The target was the 4-hydroxyphenylacetate 3-monooxygenase reductase component from Pseudomonadota.

Target sequence: MEASAYKQLMKHHAGAPVVIATGRPGERTGLTATAFCSLLDSPPTVLICVNRGASAHPVIERTRAFSVNLLRDGQADIAARFAGMTGLKGEQRFEGGDWTVQQTGAPVMADALASLDCELLQAHDHGTHSVFIGLVREVHSDGGADPLIYFRGSFSALRERAPAACAA

Starting minibinder sequence: QSLHEEVLLFKLSFALHQGGKSDAAEFLDYVIERSNPKLRKQVRALKKKLEKAKDQDEIRDVLEELSKVVKAN

A model of the two together, with the target as the first chain:
């Protein structure tokens, strides 16, 4: 399959961008990505994919920790910041934000839609990327907001379906 | 949609899908094909800089510079 054909097909795959964050104070870094999924419910285990050239990659390996922060509809600016759209790098990306630490030492976004504080269990290299498998040590959820969506090359929002006839 | 808007959309896609040098190089070729002679020369210089990039930050620096030169033209 040609790479361009694959990329065109994947535009139809709506995603929820996350911010992956790692590092201790002074070395914090992160990235916005869509390569996140739940792997197991018991024990609670997740999977992320990270380019081996990303600044977060060696920091996740060294600290054995990362957070996954599911973004709210109102957080497109934070998503763009961690996607490198604002020119900010490393610790600069965390300035002005509400970041805390839970169990693993990874920075966790206190006002995310949902956050997962993860201990790195395994790392598997595959080509240009590594698959990181993480044990979820702590979770936090707002519960009331809609997620930020990435669809057809841009940030978007869920659209409430038009109200159906009144339910009995 | 303007070429500058296309560059911004590419930068976002590149970040979210964690692209590599070949993805960025392909996009610079796309921009060259749609550029006037002055801009084309600038983008070709950026392509040479891209070849020397050693990590994601350096690739993104090239893409940021691309955004600036396209906006200026």
């Amino acid at each position: 399959m040609e790479a361009s054909a694959y990329k065109q097909l994947m535009k139809h795959h709506a995603g929820a961008p996350v911010v992956i964050a790692t590092g201790r104070p002074g070395e914090r870094t992160g990235l916005t990505a869509t390569a996140f999924c739940s792997l197991l419910d018991s024990p609670p285990t997740v999977l992320i994919c990270v380019n081996r050239g990303a600044s977060a990659h060696p920091v996740i390996e060294r600290t054995r920790a990362f957070s996954v922060n599911l973004l709210r509809d109102g957080q497109a600016d934070i998503a763009a910041r961690f996607a490198g759209m604002t020119g900010l790098k490393g610790e600069q990306r965390f300035e002005g934000g509400d970041w805390t630490v839970q169990q693993t030492g990874a920075p966790v976004m206190a006002d995310a839609l949902a956050s997962l504080d993860c201990e790195l269990l395994q790392a598997h290299d595959h080509g240009t990327h590594s698959v990181f498998i993480g044990l979820v040590r702590e979770v936090h959820s707002d519960g009331g907001a809609d997620p930020l969506i990435y669809f057809r090359g841009s940030f978007s929002a869920l659209r409430e379906r038009a109200p159906a006839a009144c339910a009995a | 949609q303007s070429l500058h808007e296309e560059v911004l959309l590419f930068k976002l896609s590149f970040a979210l899908h964690q692209g590599g040098k070949s993805d960025a190089a392909e996009f610079l070729d796309y921009v060259i094909e749609r550029s006037n002679p002055k801009l084309r020369k600038q983008v070709r210089a950026l392509k040479k800089k891209l070849e020397k990039a050693k990590d994601q930050d350096e690739i993104r620096d090239v893409l940021e510079e691309l955004s600036k030169v396209v906006k200026a033209n």

All structures and outcomes described here were computed rather than measured.

## Mutant 1: L9R

The L9R replacement improved predicted binding over the starting design. In the binder's first helix, Leu9 had only grazed target Gly153 and Ser154, whereas Arg9 hydrogen-bonded to Ser154 and the backbone of target Arg152. A polar side chain probably suited this polar patch better than leucine. The mutant became the baseline.

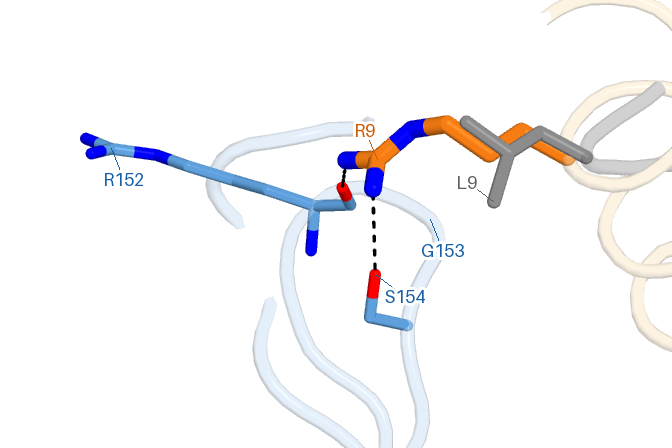
L9R beside target Arg152, Gly153 and Ser154, with the old side chain in gray, the new one in orange and target residues in blue. The close-ups each come from a single predicted structure, whose polar contacts are dashed; the discussion ignores those that don't recur across predictions.

## Mutant 2: L12S

L12S was disfavored by the calculation and was not kept. Leu12, in the first helix, had rested against target Met85, Tyr150 and Phe155. Serine kept Met85 and hydrogen-bonded to Tyr150 but lost Phe155. Although binder Ser13 and Leu16 gained contacts, a small polar group presumably covered this hydrophobic surface less well.

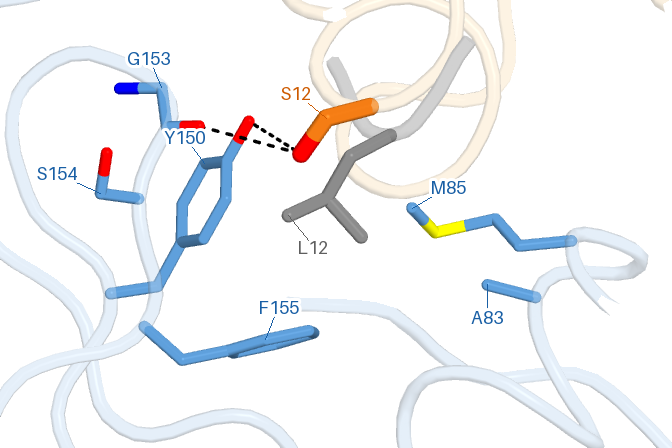
L12S with target Met85, Tyr150 and Phe155.

## Mutant 3: Q18F

Q18F was predicted to diminish binding greatly, and the baseline stood. From the loop after the first helix, Gln18 had contacted target Leu31, Val50 and His129 and hydrogen-bonded to the target backbone at Cys49 and Asn51. The mutant could not be placed reliably, so its contacts were unknown, but a phenyl ring cannot form the bonds of an amide.

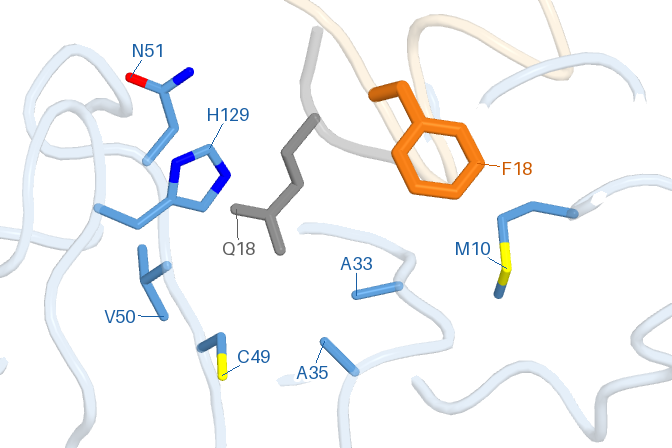
Q18F laid onto the earlier design's pose, near target Cys49, Val50, Asn51 and His129.

## Mutant 4: L12F and L16V

Together, L12F and L16V had a negative predicted effect, and neither was retained. Phe12 kept the leucine's partners and added target Ala83. One helical turn along, Leu16 had lain against target Thr32 and Tyr150, and valine exchanged Thr32 for Ala33 and Thr34. These contacts did not explain the decline, which could not be assigned to either replacement alone.

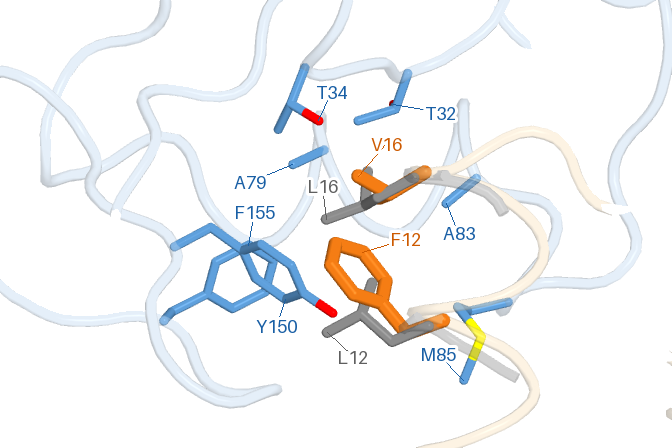
L12F and L16V among target Thr32, Thr34, Ala83, Met85, Tyr150 and Phe155.

## Mutant 5: L16H

Predicted binding was sharply reduced by L16H, which was set aside. No dependable arrangement of the complex emerged to compare with leucine's contacts at target Thr32 and Tyr150. A flat, polar imidazole may have been a poor match for a space that accommodated an aliphatic side chain.

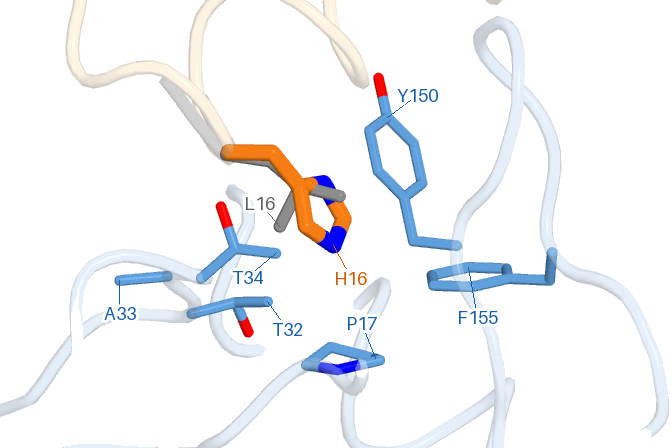
L16H near target Thr32, Thr34 and Tyr150.

## Mutant 6: L16P and H17F

The combination of L16P and H17F was expected to hurt binding severely and was discarded. Both original residues had touched target Tyr150, but the mutant's position on the target was uncertain. Proline lacks a backbone amide hydrogen and might have distorted the end of the first helix, although its effect could not be separated from that of Phe17.

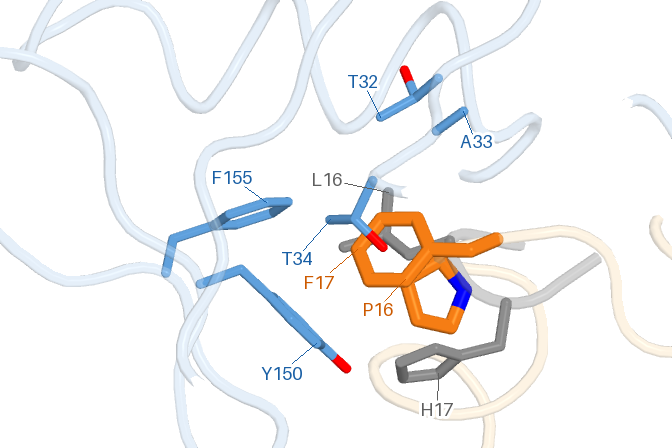
L16P and H17F with target Thr32, Thr34 and Tyr150.

## Mutant 7: L8E and R60M

The calculation favored L8E with R60M, and both entered the baseline. Binder position 8 only brushed target Met85 before and after. In the fourth helix, Arg60 had sat near the like charge of target Arg93, while Met60 lightly touched target Ala83, Gly84 and Met85. Binder Asp57 gained a salt bridge to Arg93, and binder Gln18 settled against target Asn51. Relief of repulsion was a plausible cause, though neither replacement was tested alone.

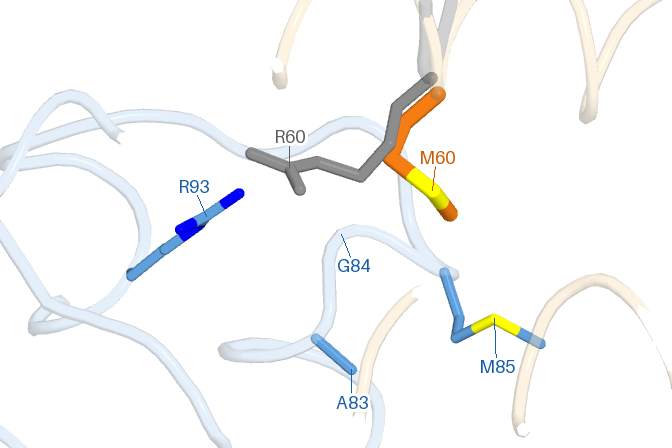
R60M beside target Ala83, Gly84, Met85 and Arg93.

## Mutant 8: E64I

E64I was predicted to boost binding and was carried forward. Glu64, in the fourth helix, had made glancing contact with target Met85, and isoleucine skimmed the same loop from Gly84 to Gly87. Binder Met60 and Leu16 gained contacts with target Gly84 and Thr34, respectively. A nonpolar side chain may have let the helix sit more comfortably against this uncharged stretch.

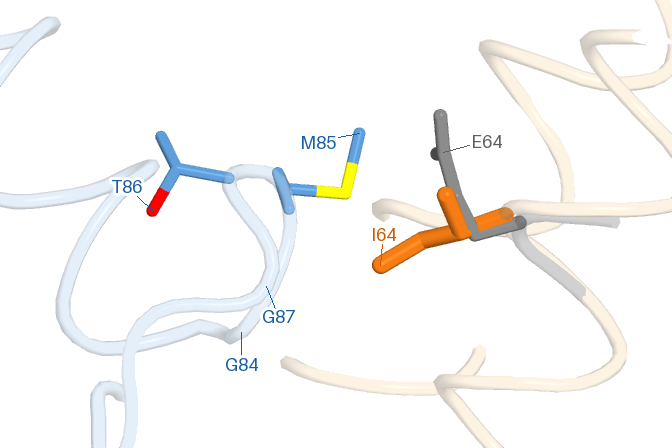
E64I alongside target Gly84, Met85, Thr86 and Gly87.

## Mutant 9: Q56L

The predicted effect of Q56L was negative, so glutamine stayed. At this fourth-helix position, both residues lay against target Asn51, Gly53 and Ala54 and shared a main-chain hydrogen bond with Gly53. The unchanged contacts left the result unexplained, though an amide might better suit such polar surroundings.

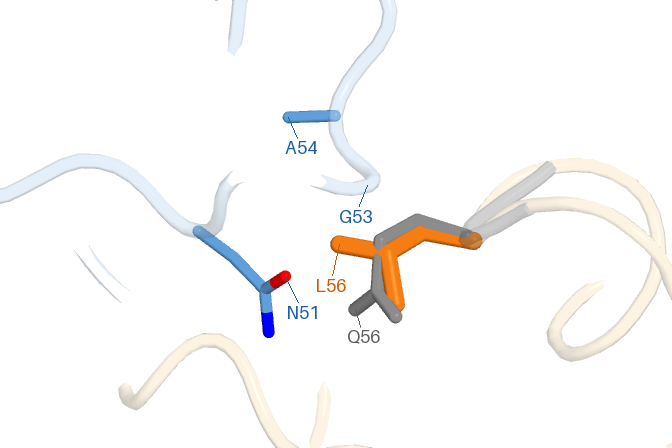
Q56L with target Asn51, Gly53 and Ala54.

## Mutant 10: H17D

H17D left predicted binding essentially unchanged and was not adopted. His17, at the end of the first helix, had leaned on target Tyr150, whereas aspartate scarcely reached that ring or target His129. Binder Leu16 also lost target Thr34, and binder Glu26 lost its salt bridge to target Lys7, suggesting that these contacts were dispensable.

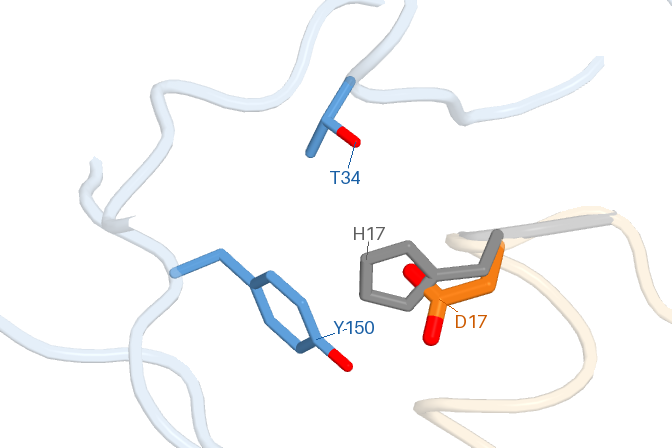
H17D near target Thr34 and Tyr150.

## Mutant 11: R9T

The predicted effect of R9T was about neutral, and Arg9 remained in the baseline. Threonine gave up the hydrogen bonds to target Arg152 and Ser154 and instead fitted against target Gly153. Those bonds therefore seemed replaceable, with either polar residue able to engage this patch.

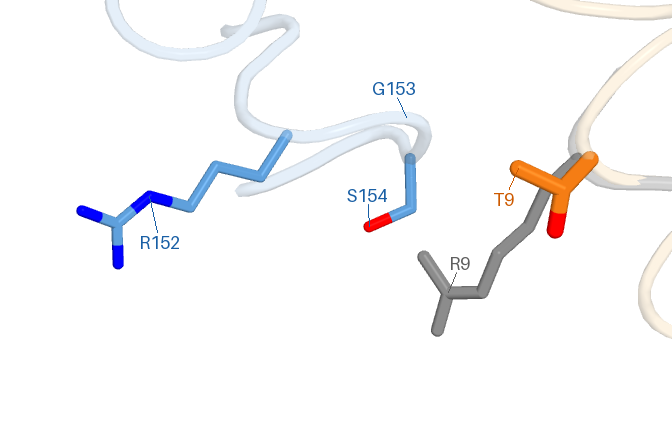
R9T beside target Arg152, Gly153 and Ser154.

## Mutant 12: Q18F

On the updated baseline, Q18F was again strongly disfavored by the calculation and was rejected. This time the loop residue could be placed, and it touched only target Asn51. Its contacts with target Leu31, Val50 and His129 were gone, as were all its hydrogen bonds, including those from its own backbone. The ring apparently could not occupy the glutamine's site.

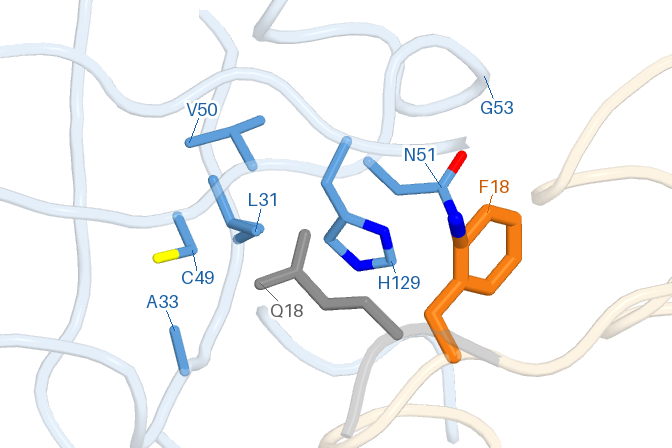
Q18F with target Leu31, Cys49, Val50, Asn51 and His129.

## Mutant 13: L16G

L16G greatly reduced predicted binding, so leucine was kept. Gly16 made a backbone hydrogen bond to target Thr34 but had no side chain to cover Thr32, Thr34 and Tyr150, and binder His17 also parted from Tyr150. Lost packing, perhaps compounded by glycine's low helix propensity, probably outweighed the new bond.

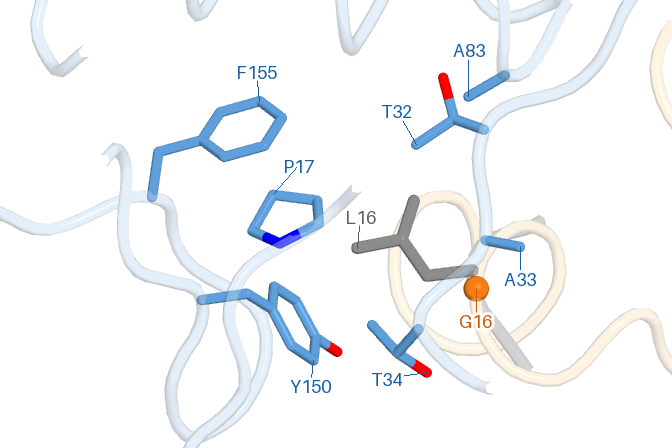
L16G facing target Thr32, Thr34 and Tyr150.

## Mutant 14: L12Q

L12Q was expected to hurt binding, and the baseline held. Glutamine preserved leucine's contacts with target Met85, Tyr150 and Phe155, lost target Ser154, and hydrogen-bonded to the backbone of target Gly153. Taken with L12S, this suggested that an added hydrogen bond did not repay the cost of placing a polar group in this hydrophobic site.

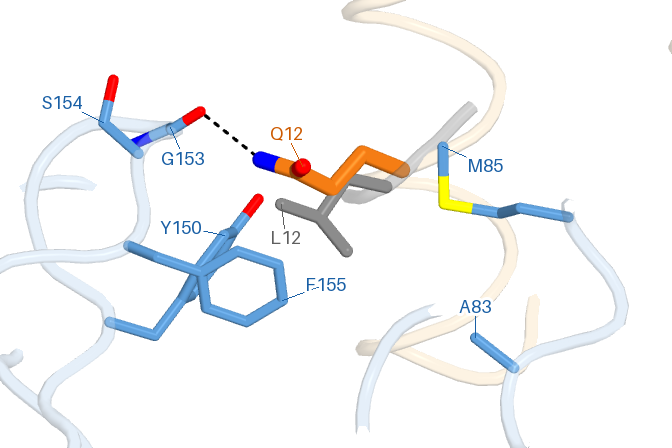
L12Q among target Met85, Tyr150, Gly153 and Phe155.

## Mutant 15: Q18M

Q18M had a strongly negative predicted effect and was dropped. Methionine, similar in size to glutamine, still reached target Leu31, Asn51 and His129. However, it lost target Val50, the side-chain hydrogen bonds to the target backbone at Cys49 and Asn51, and its own backbone bond to His129. Filling the space thus appeared insufficient without the amide.

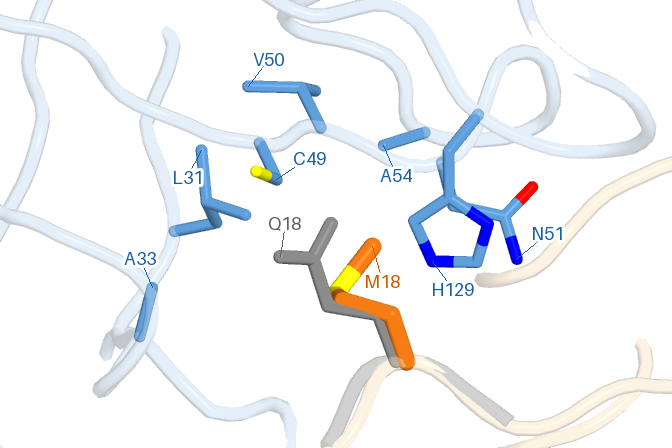
Q18M with target Leu31, Cys49, Asn51 and His129.

## Mutant 16: A15Y

A15Y was predicted to diminish binding substantially and was not retained. Ala15, in the first helix, had sat against target Ala83. Tyrosine added target Leu31 and Phe82, with a hydrogen bond to the latter's backbone, but binder Leu16, His17 and Gln18 lost their contacts with target Thr34, Tyr150 and Leu31, respectively. The bulky ring probably gained its place by displacing its neighbors.

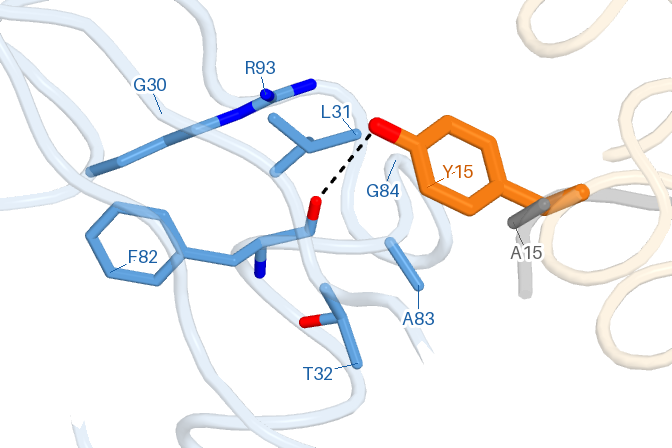
A15Y near target Leu31, Phe82 and Ala83.

## The resulting design

The best design was mutant 8, which carried L8E, L9R, R60M and E64I. Its predicted binding was greatly improved over the start, and its interface was modelled with confidence.

Final sequence: QSLHEEVERFKLSFALHQGGKSDAAEFLDYVIERSNPKLRKQVRALKKKLEKAKDQDEIMDVLIELSKVVKAN

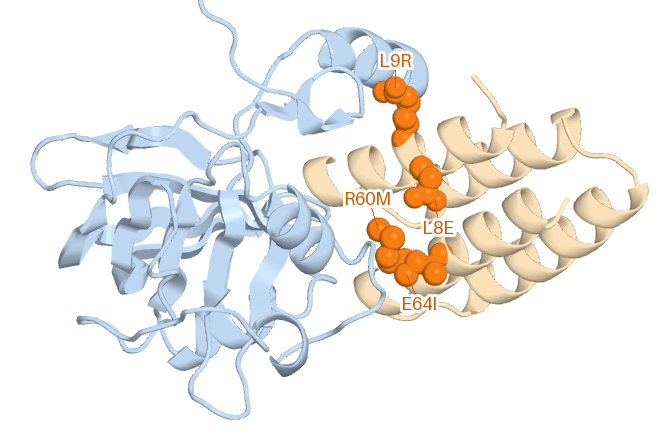
The whole final complex, with the target in pale blue, the binder in pale orange and side chains that differ from the start as orange spheres.

The predictions favored an interface carried by the binder's first helix and the following loop. They preferred glutamine at position 18, whose amide bonded to the target backbone at Cys49 and Asn51, and leucines at positions 12 and 16 to cover the surface around target Met85, Tyr150 and Thr32. Small alanine was preferred to tyrosine at position 15. Position 9 accepted arginine or threonine, and position 17 histidine or aspartate.

In the binder's fourth helix, the calculation favored Gln56, a nonpolar Ile64 and, in combination with Glu8 in the first helix, an uncharged Met60 in place of a positive charge near target Arg93. The changes predicted to be worth avoiding were removal of the amide at binder position 18 or 56, polar residues at position 12, histidine or glycine at position 16, and a bulky ring at position 15, even where the replacement offered a new hydrogen bond.